The starting design was a 67-residue minibinder set against a MobA-like NTP transferase domain-containing protein, of which the sequence below may be a single domain. All structures and changes in binding described here are computational predictions, not experimental observations.

Target: MIAAADCVLVLLAAGRSQRMGDVGSKLDEPFLGRPLGLHVAIALEDMPFRERVAIVGRAQCDYAAHGFTLIRNDDPAMGMSRSLALGVERARALEARGIVVALADMPRVTATHIYQLLDAADDADAIVASSDGRAPKPPAVFGAGRFDALLALEGDAGARAMVRAGKHVVTTPAELIDVDTPEELARLRELVHAPEVYTRVGRRVAAEG

Starting design: NDDDEYSYERIQEYIERVYDIIFVLYFEGKYTPKNTMILEDIKEMMRLVDEEGYSFEEAYEEIVRRK

Here is the predicted structure of the unmutated complex.
């Protein structure tokens, strides 16, 4: 197993905001009284990582206030692979045994789930991704034996191929919601404002029928 | 071809039920790495229920026992 203390957390916060109109960053949009992109940072701020790194672009989220080291992505057009390479380079410089990759546009990710990913990361060659029953997605754990492969990626397709070959730790669909559009953000707001109805989905609705 | 012996909706229902178990174990301090589930574990639970007559709870316990 790879311990959190031997990992660098790489929070990807440099993503393009094309689906949100590209005027600013979707990560700065209000959600439950905070910027969307800060929720996962706050959820993970107390985990004992060797270092927490935020790869940032246009977003104004104050990751430094939550114990994150900031690294700017100078070439966001390369997509997630460039941001990931920056995080891997930092982790290698710190001689980390692995990285945990999380996305700032997935506001419901929990520390509990990250610990479950780490529990499944057996050795230096580990690839562990999240699943809600569909294709695997972040958050993901990569052992240090994978760092050269991650640095060699061009575009996003290679990273998807790597996580498909790994272990896929399951969690609920609600934990893995990612926000790409204003419609998705609006739907997420509706879901969290009606939690009583959806605690153990179907039980209260079935009782009324 | 879609060899989808299990629909995503049904897989997600199993995941939700497993999450409920894991949440209680976590809260009670009984969670161990053996309780962490991968997607293949979920599919095997479904097979145990559908093909071998396990209850959901029996299938969960069998998967944990194999770990």
């Amino acid at each position: 197993m790879i311990a959190a203390a031997d990992c660098v957390l790489v929070l990807l916060a440099a993503g393009r905001s094309q689906r949100m109109g590209d005027v600013g960053s979707k990560l700065d949009e209000p959600f439950l009284g905070r910027p969307l992109g800060l929720h996962v940072a706050i959820a993970l701020e107390d985990m004992p990582f060797r270092e927490r790194v935020a790869i940032v672009g246009r977003a104004q989220c104050d990751y430094a206030a939550h114990g994150f080291t900031l690294i700017r992505n100078d070439d966001p057009a390369m997509g997630m692979s460039r941001s990931l390479a920056l995080g891997v380079e930092r982790a290698r410089a710190l001689e980390a045994r692995g990285i945990v990759v999380a996305l700032a546009d997935m506001p419901r990710v929990t520390a509990t789930h990250i610990y479950q990913l780490l529990d499944a990361a057996d050795d230096a060659d580990a690839i562990v991704a999240s699943s809600d029953g569909r294709a695997p997605k972040p958050p993901a754990v990569f052992g240090a034996g994978r760092f050269d492969a991650l640095l060699a990626l061009e575009g996003d397709a290679g990273a998807r191929a790597m996580v498909r070959a790994g272990k896929h730790v399951v969690t609920t669909p609600a934990e893995l919601i990612d926000v790409d559009t204003p419609e998705e953000l609006a739907r997420l707001r509706e879901l969290v404002h009606a939690p009583e109805v959806y605690t153990r989905v179907g039980r209260r609705v079935a009782a009324e029928g | 071809n879609d060899d989808d012996e299990y629909s995503y909706e049904r897989i997600q229902e199993y995941i939700e039920r497993v999450y409920d178990i894991i949440f209680v174990l976590y809260f009670e301090g009984k969670y161990t790495p053996k309780n962490t589930m991968i997607l293949e574990d979920i599919k095997e639970m479904m097979r145990l229920v559908d093909e071998e007559g396990y209850s959901f709870e029996e299938a969960y316990e069998e998967i944990v026992r194999r770990k």

The binder's first helix lay across target residues D132 to R134 and V170 to P173, also reaching T112 and R200. The following loop met the target's Q116 and D119, then ran beside its H168 to V170 strand, where binder residues M37 and L39 made backbone hydrogen bonds. L39 and I42, in the second helix, rested on target V170. Each mutant was compared with the baseline, the best design up to that point.

## Mutant 1: Y8D

Binder Y8, in the first helix, packed against the target's G133 and R134. Aspartate there was predicted to destabilize the complex greatly, and no reliable pose emerged. Although it could in principle pair with arginine, a short carboxylate probably could not replace the ring's broad packing surface.

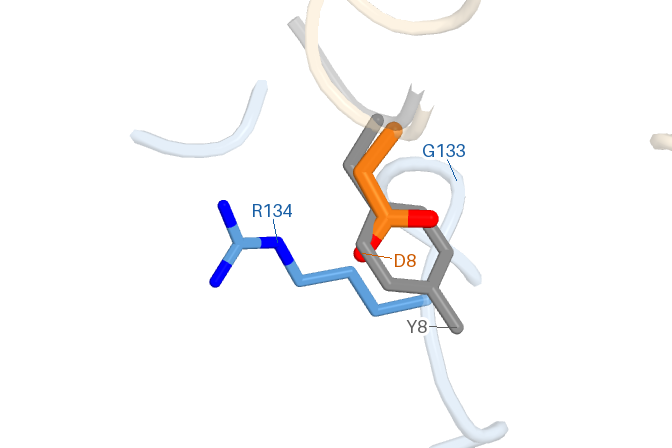
Y8D beside target G133 and R134, with the old side chain gray, the new one orange and target residues blue. Here and below, any dashes link polar atoms that lie close in one sampled model; the text counts only contacts that most of the models share.

## Mutant 2: M37N

The binder's loop residue M37 formed a backbone-to-backbone hydrogen bond with target V170. The mutant came out far behind in the prediction and could not be placed with confidence. Asparagine can make the same backbone bond, so that contact does not explain the loss; methionine may have helped shape the loop.

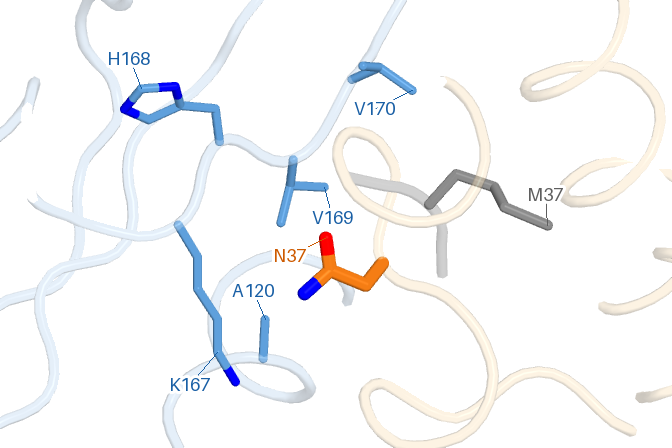
M37N laid onto the baseline pose, near target H168, V169 and V170.

## Mutant 3: Y8L/I15L

Binder Y8 covered target G133 and R134, while I15, two turns along, sat against D132, V170 and T171. The double mutant was a much poorer predicted binder, with no dependable pose. Both positions stayed hydrophobic, suggesting that shape mattered, though neither substitution could be blamed individually.

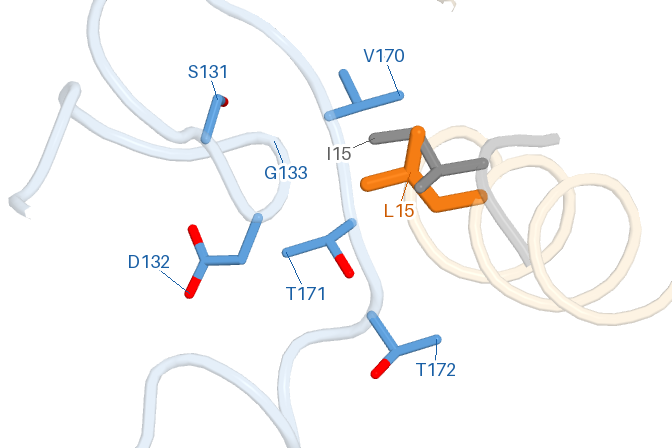
I15L among target D132, V170 and T171.

## Mutant 4: I38N

I38, in the binder's loop, leaned on the target's H168 and V169. Asparagine was predicted to destabilize the complex severely, leaving the binding mode uncertain. A polar amide was probably a poor substitute for a hydrocarbon side chain against that valine.

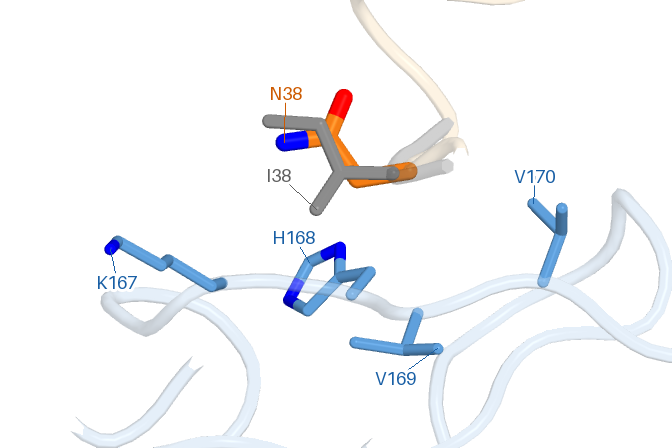
I38N laid onto the baseline pose, beside target K167 to V170.

## Mutant 5: F27R/Y31F

Binder F27, late in the first helix, had no consistent target contact, and Y31 in the loop only grazed Q116 and D119. The pair came out ahead in the prediction and became the baseline. F31 now packed on target Q116, R27 brushed R204, and binder T36 gained a hydrogen bond to D119. Losing the hydroxyl may have let the ring settle closer, but the substitutions were not tested separately.

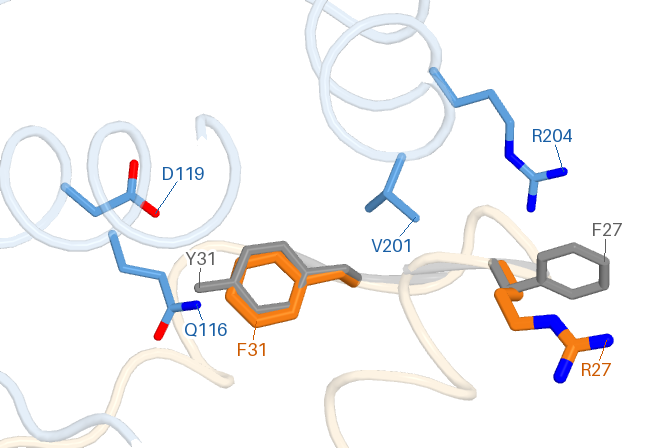
Y31F and F27R near target Q116, D119 and R204, with the old binder laid onto the new pose.

## Mutant 6: E16D/R27E

In the first helix, binder E16 packed against target T172, and R27 lightly touched R204. This mutant was a poorer predicted binder. D16 only skimmed T172 and P173, E27 remained marginal at R204, and the bond from binder T36 to D119 disappeared. The shorter aspartate, which also favors helices less, may have been responsible, although the charge reversal could have contributed.

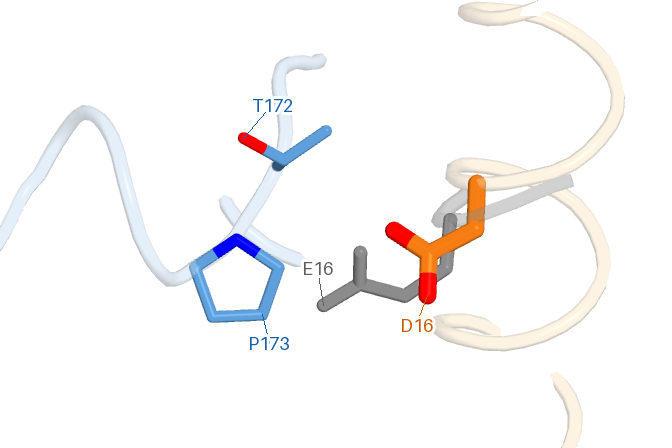
E16D next to target T172 and P173.

## Mutant 7: K30A/P33V

Both sites were in the binder's loop, where K30 made no lasting target contact and P33 rested on D119. The prediction was essentially level, and the baseline stayed. A30 remained off the interface and V33 kept the D119 contact, so proline's rigidity did not seem essential.

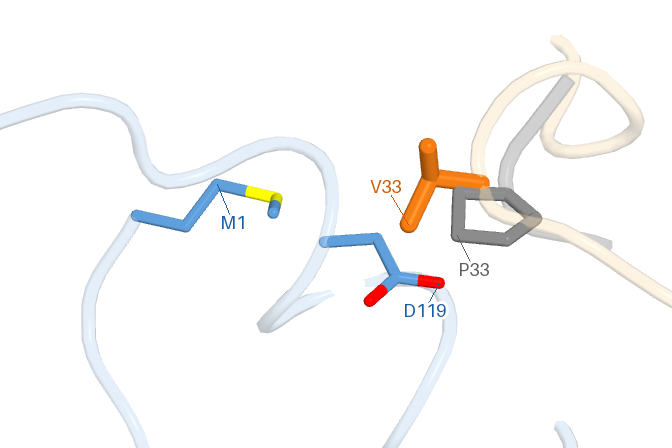
P33V with target M1 and D119.

## Mutant 8: E28Q/G29Q

Binder E28 and G29, where the first helix turned into the loop, had no steady contact with the target. Predicted binding hardly moved, and neither substitution was kept. The glutamines also stayed clear of the target. The hydrogen bond from binder T36 to D119 was lost, which suggested that it contributed little.

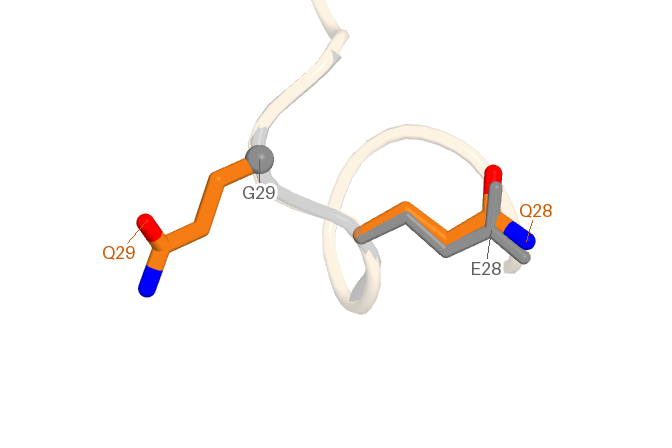
G29Q and E28Q, with the old binder laid onto the new pose and no target residue close enough to draw.

## Mutant 9: F23Y/I42F

Binder F23, in the first helix, lacked a persistent target contact, whereas I42 in the second packed on V170. Together the substitutions were predicted to destabilize the complex heavily, and no trustworthy pose was found. A phenyl ring may have crowded V170, but an effect of the added hydroxyl at position 23 could not be excluded.

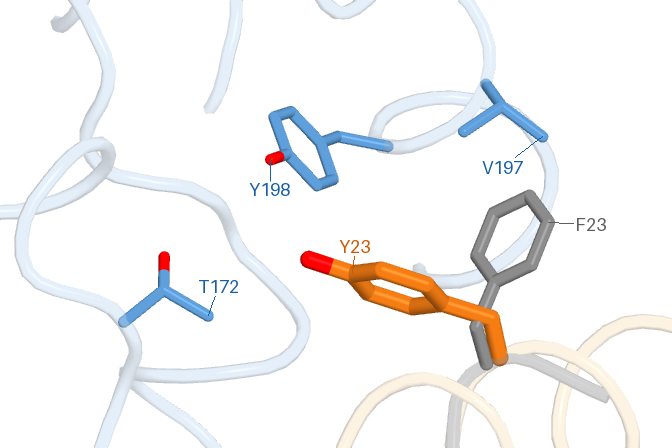
F23Y laid onto the baseline pose, near target T172, V197 and Y198.

## Mutant 10: I11V

I11, in the binder's first helix, made only glancing contact with target G133. Valine came out about even in the prediction and was not adopted. It grazed G133 in the same way, as suited a peripheral position. Binder D20 gained a salt bridge to R204 without evident benefit.

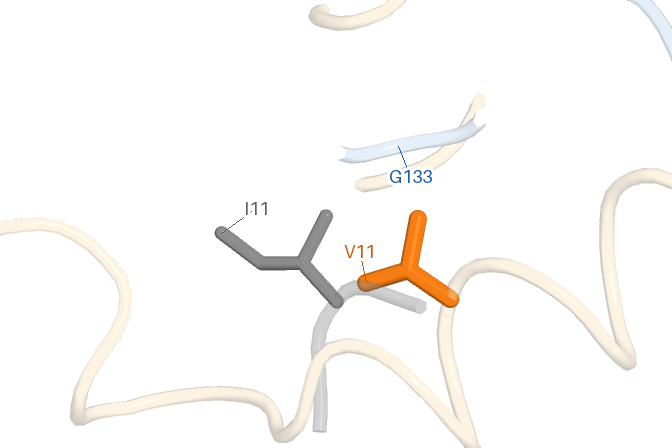
I11V beside target G133.

## Mutant 11: I38L

Binder I38 still lay against target H168 and V169. Leucine was predicted to stabilize the complex and joined F27R/Y31F in the baseline. L38 packed on K167 and V169, while binder Y19 picked up V201. Branching farther from the backbone probably let leucine reach the hydrocarbon stem of K167 while preserving the nonpolar contact that asparagine could not supply.

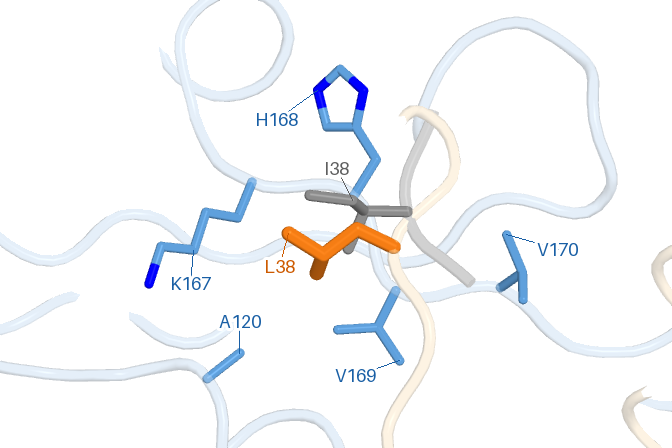
I38L against target K167, H168 and V169.

## Mutant 12: T36Y

The binder's loop residue T36 packed on target Q116 and V169 and hydrogen-bonded to D119. Tyrosine made a far poorer predicted binder. Y36 touched Q116, D119, A120 and V169 but lost the hydrogen bond, and binder Y19 left V201. Since that bond had seemed dispensable in mutant 8, the likelier cause was a bulky ring disturbing the loop's fit.

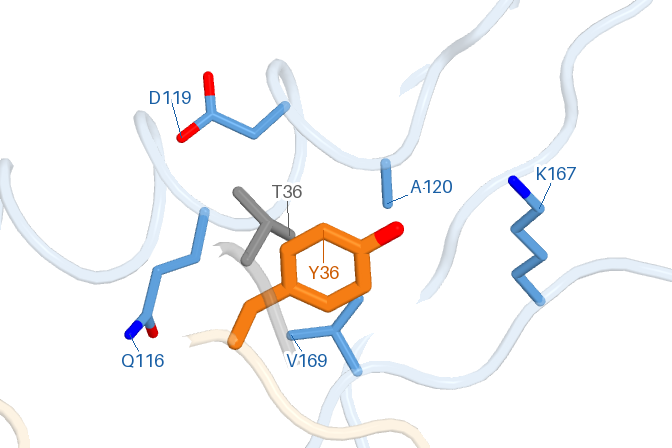
T36Y among target Q116, D119, A120 and V169.

## Mutant 13: M37N

This substitution was repeated with leucine now next door, binder M37 still bonding to target V170 through its backbone. It again came out far behind in the prediction, without a credible pose. The same result in both backgrounds pointed to a side-chain role, perhaps in holding the loop's conformation, that the target contacts did not reveal.

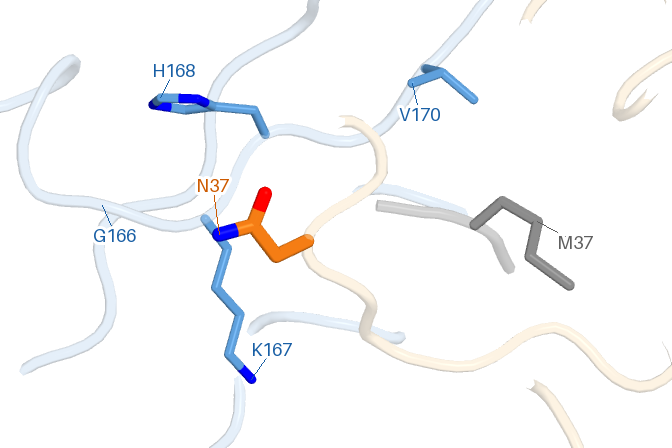
M37N laid onto the baseline pose, near target K167, H168 and V170.

## Mutant 14: L38H

Binder L38 lay on target K167 and V169. Histidine was predicted to destabilize the complex sharply. H38 kept K167 but lost V169. Binder Y19 left V201, packed on T171 and hydrogen-bonded to Q116 and the V170 backbone, which did not compensate. Alongside the asparagine, isoleucine and leucine results, this suggested that V169 needed an aliphatic partner.

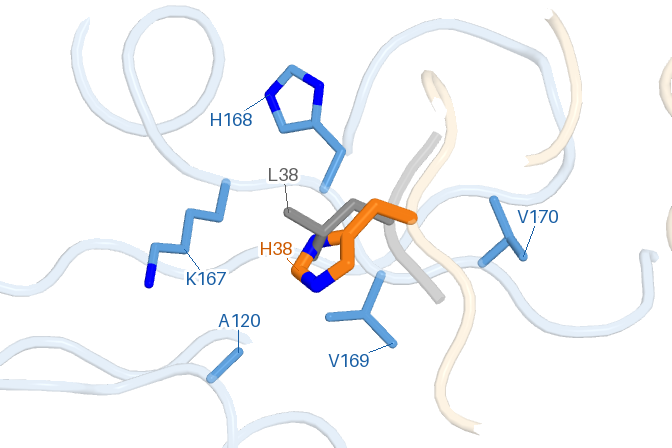
L38H beside target K167 and V169.

## Mutant 15: Y26F

Y26, in the binder's first helix, packed on target T112. Phenylalanine left predicted binding about the same, and the baseline was retained. F26 kept T112 and added V201 and V205, while binder Y19 rearranged as in mutant 14. The hydroxyl appeared unnecessary, and the wider contact brought no net gain.

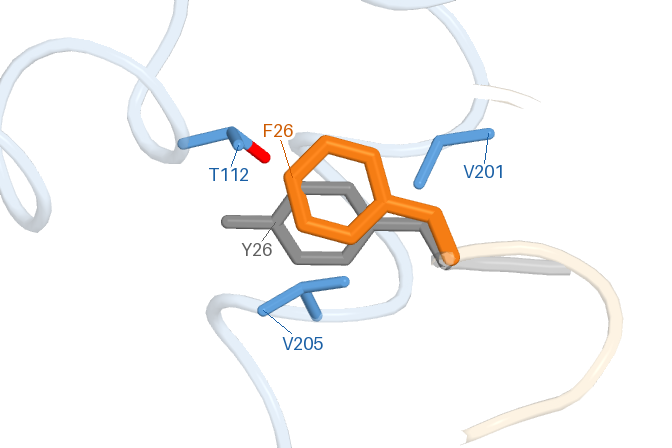
Y26F near target T112, V201 and V205, with the old binder laid onto the new pose.

## Mutant 16: F23Q

In the current baseline, binder F23 in the first helix had come to pack on target R204. The glutamine mutant was a better predicted binder and was carried forward. Q23 made no regular target contact, so the contacts did not explain the gain. A flexible polar side chain may have suited this edge better than a hydrophobic ring.

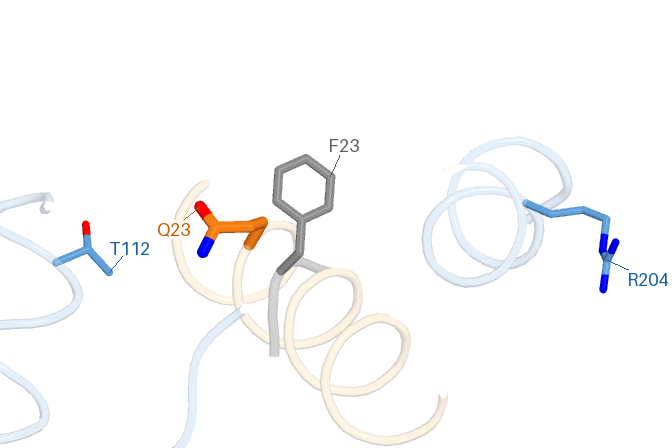
F23Q with target T112 and R204.

## The resulting design and what the target wants

The best design carried F23Q/F27R/Y31F/I38L. It was a far better predicted binder than the start, with a confidently modelled interface.

Final design: NDDDEYSYERIQEYIERVYDIIQVLYREGKFTPKNTMLLEDIKEMMRLVDEEGYSFEEAYEEIVRRK

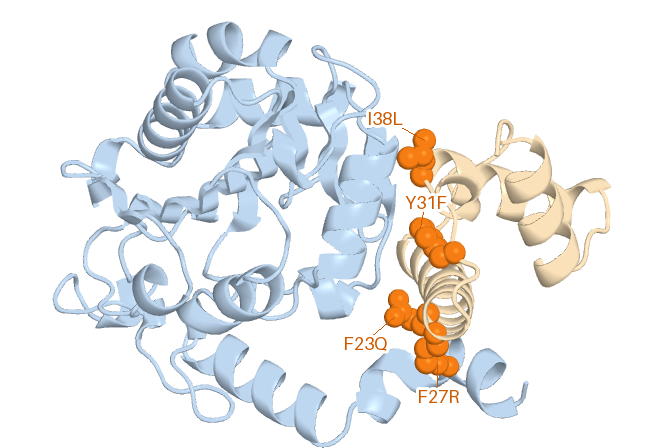
The whole final complex, with the target pale blue, the binder pale orange and side chains that differ from the start as orange spheres.

The predictions favored a binder built around the target's K167 to V170 strand, with backbone hydrogen bonds from binder M37 to V170 and from L39 to H168. Position 38 needed an aliphatic side chain against V169, with leucine ahead of isoleucine and both far ahead of asparagine or histidine. They also favored methionine over asparagine at 37, and compact threonine over tyrosine at 36.

Along the first helix, they favored keeping Y8 on target G133 and R134. Binder I15 and I42 against V170, and E16 against T172, also looked worth preserving, though each was changed only in a pair. Q12, which bonded to the target's D132 backbone, and Y19, on T172, held their contacts in the final design but were never varied.

At the edges, the predictions favored glutamine at binder position 23 and the R27/F31 combination, while tolerating the substitutions tried at 11, 26, 28 to 30 and 33. They argued against polar groups at 37 and 38, against bulk at 36, and against treating extra contacts as a gain in themselves.